Reshaping a nanobody against a Cupriavidus isomerase

The target is 5-carboxymethyl-2-hydroxymuconate isomerase from Cupriavidus. The site is a helical surface rich in alanine, and the binder is a 124-residue nanobody, numbered sequentially along its chain.

Target sequence: MPHLITETTRQLADRIDFAQVFAGVHRELAGHGYAQLADLKSRLLVAEVALTGDDPEAGFIVTHLVMTNARPEPVQAAMAAVVLAHTAAAVRQAAFAGNVQVCVLHRLAAQGTYGKTVVVSPGAA

Starting nanobody: DVQLVESGGGLVQPGGSLRLSCAYSGSTLGIIAMDWYRQAPGKERELVAGIGLRSTNDADSTNYADSVKGRFTISRDSAKNTVYLQMNSLKPEDTAVYYCNAVKVTLKGEYDYWGQGTQVTVSS

The two are predicted to dock like this:
């Protein structure tokens, strides 16, 4: 049940369509069979204050890839590489003037303590 | 680890057209963009056109040098692992060796891969 928690700067959030980035990541992860499409949940968090080193013109995008079950190391690396490739491609397309560090952090949540249910809307189509 | 093979170069008269192809193979996971560069004798290698491979709309991810806008079109065929450069209204100043470049991002860094180049000569 992968969760993507992406943190970035206001300047990058204003220049990148992260909804498209997340859709591309979800489609590719599901296409490789790494996750079911409906189980992928992604969100963008924008830092009110951000600094990279001592350079106010530099930016960052950090995605926490939170897994609820361990995968073989090659699969974990491949999933991280998909996230990294899509976020790096988005930075390149935005032609951001400063250097941007793009990072993916793999995190494993304890499987026995992860809960999920679907609350179905009564009238939804 | 990524192999690029350009084709489609040749001799053409001014005003003519050529289509360059770049086939890419090998370890292609992580390629985020494909670019065409050119280098004329005695000149620096310069970007001609680029296309992003992770966009849902190719038109949003293409870019061109000012000198070729309106005359050259970059496109891709994902099923064939090939990128194309359609060159119309060719001018003598377009004469150069054209190189295909792939930008690959991995967990260990970003890497550029280059083809061997294909000669385009525009001469009457």
């Amino acid at each position: 049940m992968p969760h993507l928690i992406t943190e970035t700067t206001r300047q990058l959030a204003d220049r990148i369509d992260f909804a498209q980035v997340f859709a591309g990541v979800h489609r590719e992860l599901a296409g490789h069979g790494y996750a079911q499409l409906a189980d992928l949940k992604s969100r963008l968090l924008v830092a009110e204050v951000a600094l990279t080193g001592d350079d106010p013109e530099a930016g960052f995008i950090v995605t926490h890839l939170v897994m609820t079950n361990a995968r073989p190391e090659p699969v974990q690396a491949a999933m991280a590489a998909v996230v990294l490739a899509h976020t790096a491609a988005a930075v390149r397309q935005a032609a951001f003037a400063g250097n941007v560090q793009v990072c993916v952090l793999h995190r494993l949540a304890a499987q026995g303590t992860y809960g999920k249910t679907v609350v179905v809307s009564p009238g939804a189509a | 680890d990524v192999q690029l093979v350009e084709s489609g170069g040749g001799l053409v008269q001014p005003g003519g057209s050529l289509r360059l192809s770049c086939a890419y193979s090998g370890s292609t996971l992580g390629i985020i963009a494909m670019d065409w560069y050119r280098q004329a004798p005695g000149k620096e290698r310069e970007l001609v056109a680029g296309i992003g491979l992770r966009s849902t709309n190719d038109a949003d991810s293409t870019n061109y040098a000012d000198s070729v806008k309106g005359r050259f079109t970059i496109s891709r065929d994902s099923a064939k692992n090939t990128v194309y450069l359609q060159m119309n209204s060719l001018k003598p100043e377009d004469t150069a060796v054209y190189y295909c470049n792939a930008v690959k991002v991995t967990l260990k860094g970003e890497y550029d891969y280059w083809g061997q180049g294909t000669q385009v000569t525009v001469s009457s």

In the starting binder's CDR1, I32 lies against target A85, A88 and A89, while A33 meets target R92 and D35 forms a salt bridge with it. CDR2 contributes R54, and CDR3 lays V105 and L107 along the helix. All structures are computed, and each mutation's effect is inferred from the modelled interface rather than measured. The starting nanobody is our first lead.

The first mutant combines L29→V, V105→H and L107→M. Binder L29 grazes target E28 and H32, V105 rests on target L84 and A88, and L107 covers target A77 and A80. Versus the current lead, this is probably the weaker binder. It has no reliable placement on the target. A polar histidine may suit that nonpolar patch poorly, but the three effects cannot be separated.

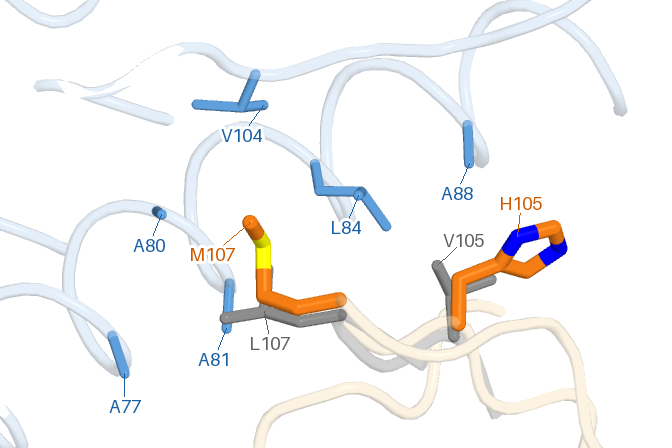
Binder L107→M and V105→H near target A77, A80, L84 and A88, with old side chains gray, new ones orange and target residues blue. Dashes in these pictures mark polar contacts in a single prediction; the description keeps to bonds found in a majority of the models.

Next comes L107→I alone, replacing the leucine over target A77 and A80. Benchmarked against the current lead, it ranks lower for predicted binding. Its docking is uncertain. Since the two residues are isomers, shape is the likely issue, with isoleucine branching closer to the backbone.

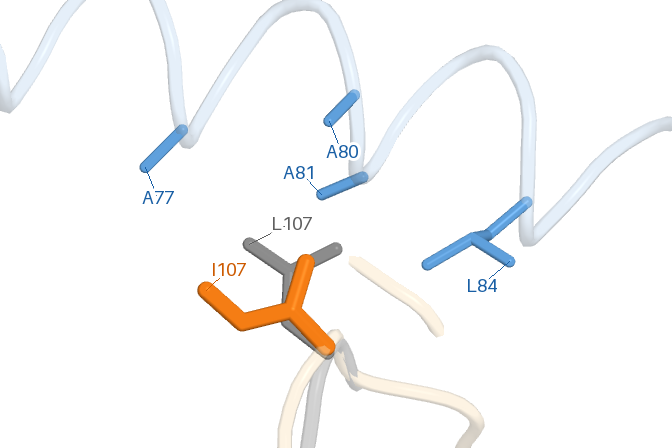
Binder L107→I beside target A77, A80, A81 and L84.

Now consider R54→T with V105→M. Binder R54 makes a salt bridge to target E28 and leans on target H86 and A89, while V105 meets target L84 and A88. The pair is predicted to hurt binding badly. No dependable complex emerges. Threonine may be too short to cover the arginine's patch, though methionine could share the blame.

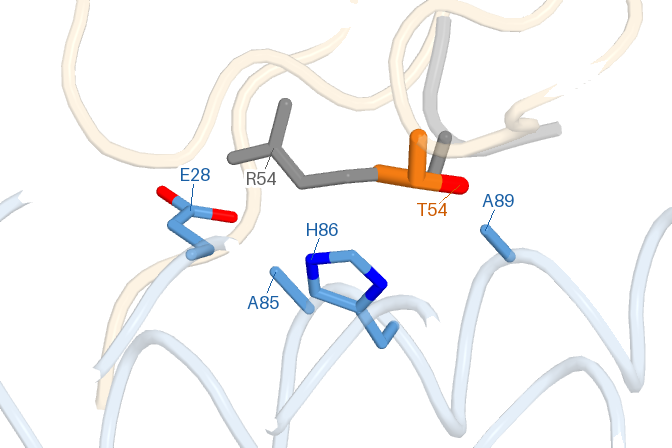
Binder R54→T beside target E28, A85, H86 and A89.

I32→F, D35→E and T56→W alter the isoleucine on target A85, A88 and A89, the aspartate paired with target R92, and a CDR2 threonine that brushes target Q20. This binder is a comparable predicted hit, so the current lead stays. The nanobody shifts: F32 keeps the same alanines and W56 gains target D17, Q20 and V21, but E35 hardly reaches target R92 and V105 leaves target A88. Gains and losses may cancel.

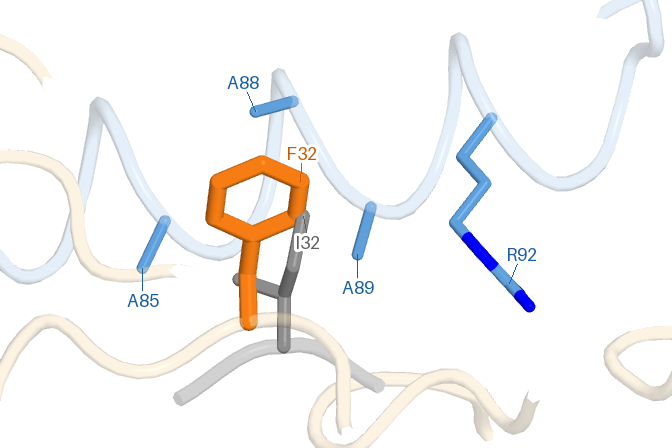
Binder I32→F beside target A85, A88, A89 and R92.

D35→K, R54→G and V105→D replace the partners of target R92 and E28 and the valine on target L84 and A88. Carrying these, the nanobody is probably a far weaker binder than the current lead. It cannot be placed with confidence, and each mutation is suspect: lysine would face a like charge, glycine removes a side chain, and aspartate brings charge to a greasy patch.

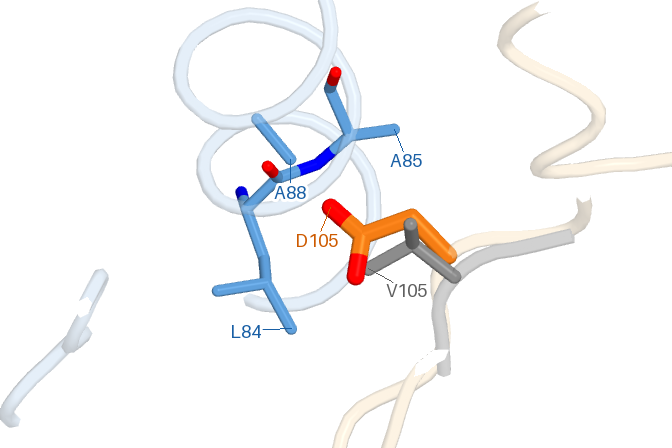
Binder V105→D, laid onto the earlier design's pose, beside target L84, A85 and A88.

I32→L and A33→E change CDR1 neighbours that touch, respectively, the alanines around target A88 and target R92. This mutant should bind far less avidly than the current lead. With no trustworthy pose, I can only suggest that leucine's branching fits poorly or that glutamate is too large for the alanine's place, despite the nearby positive charge.

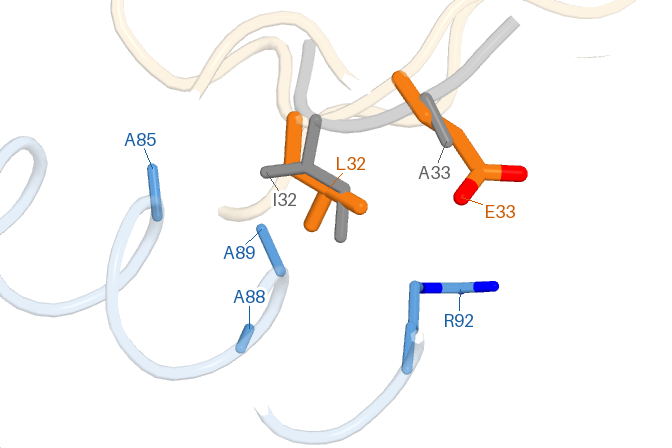
Binder I32→L and A33→E beside target A85, A88, A89 and R92.

M34→I changes a CDR1 residue with no steady target contact, and R54→F replaces the arginine on target E28, H86 and A89. Versus the current lead, this is probably the stronger binder, and both mutations carry forward. F54 gives up the salt bridge but covers target A85, H86 and A89. Binder V105 also gains target A85, while I32 loses target A88. A flat ring plausibly suits the alanine surface, although I34 may contribute indirectly.

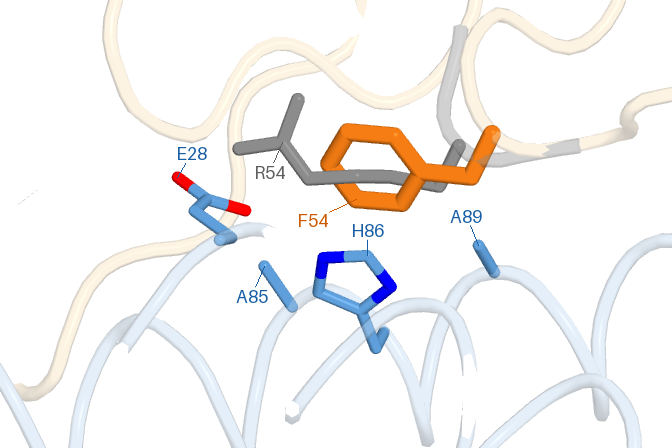
Binder R54→F beside target E28, A85, H86 and A89.

The next mutant has I32→L, A33→P and F54→Y. In the lead, I32 touches target A85 and A89, A33 meets target R92, and F54 covers target A85, H86 and A89. Benchmarked against that lead, it ranks far lower for predicted binding. Its placement is unresolved. Proline may distort CDR1, and I32→L again accompanies a large drop, but neither is isolated.

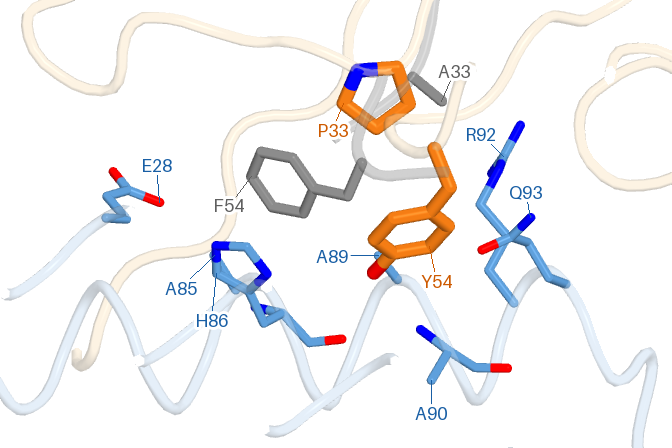
Binder F54→Y and A33→P, laid onto the earlier design's pose, near target E28, A85, H86, A89 and R92.

Take L107→F, at a leucine that now contacts target A77, A80 and A81. It leaves predicted binding about the same and is not kept. F107 holds target A77 and A80, while target A88 passes from binder V105 to binder I32. This end of the site apparently tolerates a ring, which, like leucine, branches farther out than isoleucine.

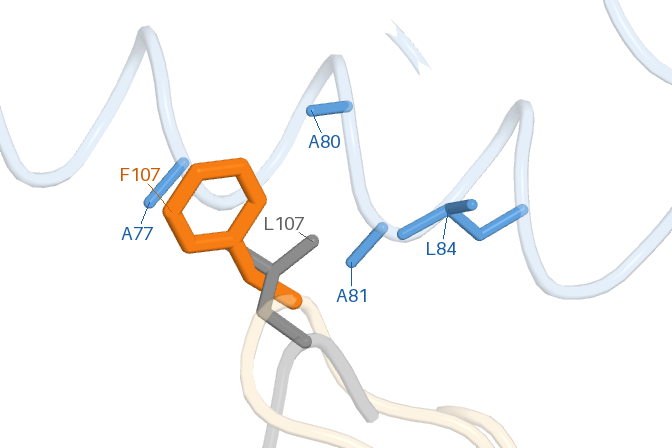
Binder L107→F beside target A77, A80, A81 and L84.

F54→W enlarges the ring lying on target A85, H86 and A89. This binder is predicted to be a far weaker hit than the current lead. No convincing pose remains, suggesting that the fused rings are too bulky here.

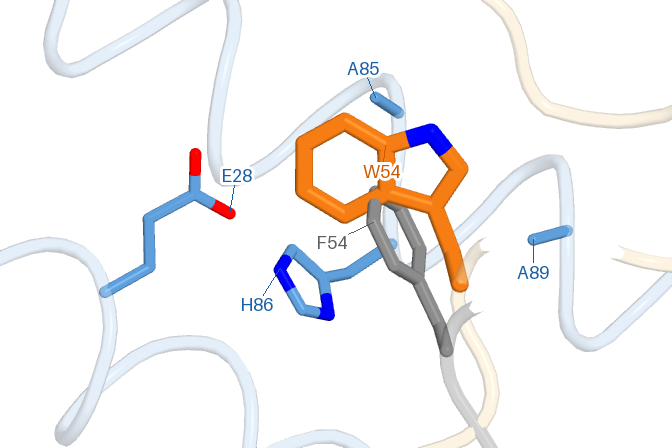
Binder F54→W beside target E28, A85, H86 and A89.

F54→Y, L107→F and K108→R change the ring on target A85, H86 and A89, the leucine on target A77, A80 and A81, and a CDR3 lysine without a steady partner. Carrying all three, the nanobody is probably a stronger binder, and it becomes the current lead. Y54 keeps the phenylalanine's contacts, R108 finds no lasting partner, and the rest mirrors L107→F alone. Since that mutation was neutral, tyrosine, arginine or the combination presumably matters, but the contacts do not say which.

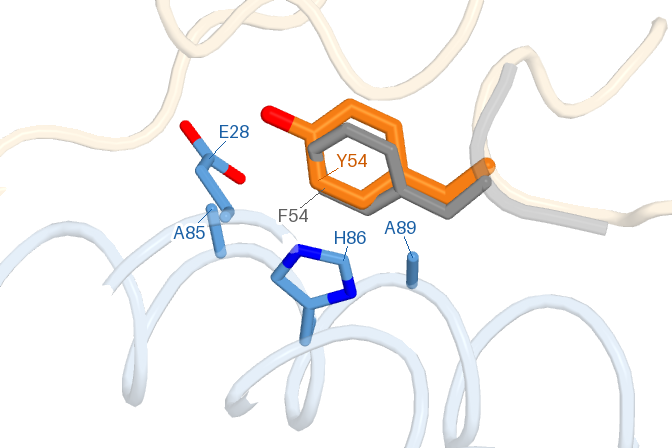
Binder F54→Y beside target E28, A85, H86 and A89.

Y111→H changes a CDR3 residue that makes no persistent contact with the target. The mutant should bind about as avidly as the current lead, which stays. Histidine is equally unengaged, the likely reason it matters so little.

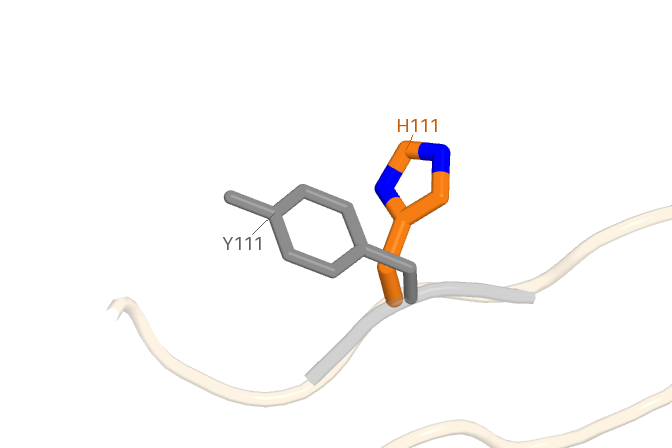
Binder Y111→H, with no target residue close enough to draw.

L29→S replaces a CDR1 leucine that now just skims target H32. Versus the current lead, this is probably the stronger binder, and it takes over. S29 only grazes target E28, so contacts do not explain the gain. A small polar group may simply sit better at this polar rim.

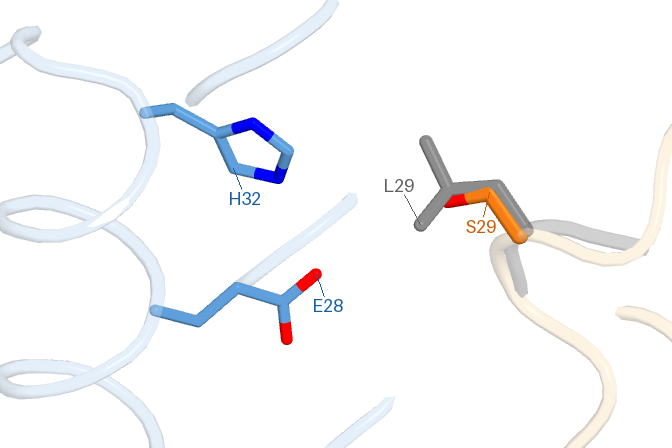
Binder L29→S beside target E28 and H32.

G30→S and D35→E alter a CDR1 glycine brushing target A85 and the aspartate bridging to target R92. Benchmarked against the current lead, the mutant ranks lower for predicted binding. S30 still brushes the alanine and E35 keeps the bridge, but target R92 leaves binder A33 and picks up binder I32, V103 and a salt bridge with E110. The longer acid may push the arginine into a less favorable arrangement despite its extra partners, or losing glycine may strain the loop.

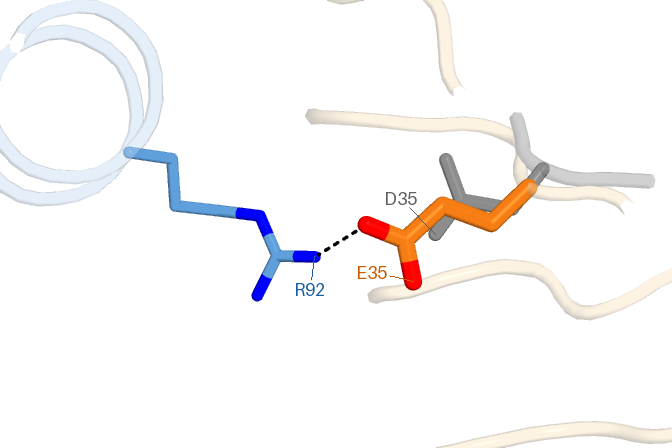
Binder D35→E beside target R92.

Consider T28→I in CDR1 with Y111→H and D112→N in CDR3, all at residues lacking steady target contacts. Together they leave predicted binding essentially unchanged, and the current lead stays. The replacements also stay off the target, which probably explains it.

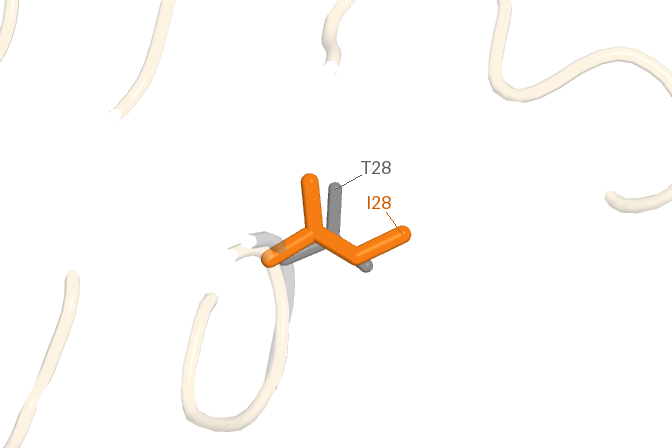
Binder T28→I, with no target residue close enough to draw.

The best design carries L29→S, M34→I, R54→Y, L107→F and K108→R. It is predicted to bind far better than the start, with a confidently modelled interface.

Final nanobody: DVQLVESGGGLVQPGGSLRLSCAYSGSTSGIIAIDWYRQAPGKERELVAGIGLYSTNDADSTNYADSVKGRFTISRDSAKNTVYLQMNSLKPEDTAVYYCNAVKVTFRGEYDYWGQGTQVTVSS

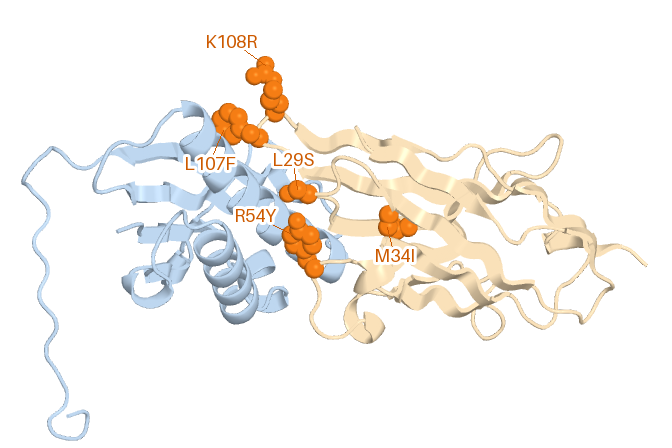
The final complex, with the target pale blue, the binder pale orange and side chains that differ from the start as orange spheres.

The predictions favor well-shaped nonpolar surfaces along the target's alanine-rich helix. Binder position 54 does best with a single aromatic ring, tyrosine or phenylalanine, over target A85, H86 and A89, and the salt bridge to target E28 appears dispensable. Binder I32 covers target A85, A88 and A89, V105 covers target L84 and A85, and leucine or phenylalanine at 107 covers target A77 and A80. Target R92 seems best served by the binder's small A33 and short, acidic D35, while serine is preferred to leucine at binder position 29.

The clearest things to avoid in the binder are tryptophan at 54 and isoleucine at 107. On evidence from combined mutations only, the predictions also discourage leucine at 32, glutamate or proline at 33, lysine at 35, small residues at 54, and histidine, methionine or aspartate at 105.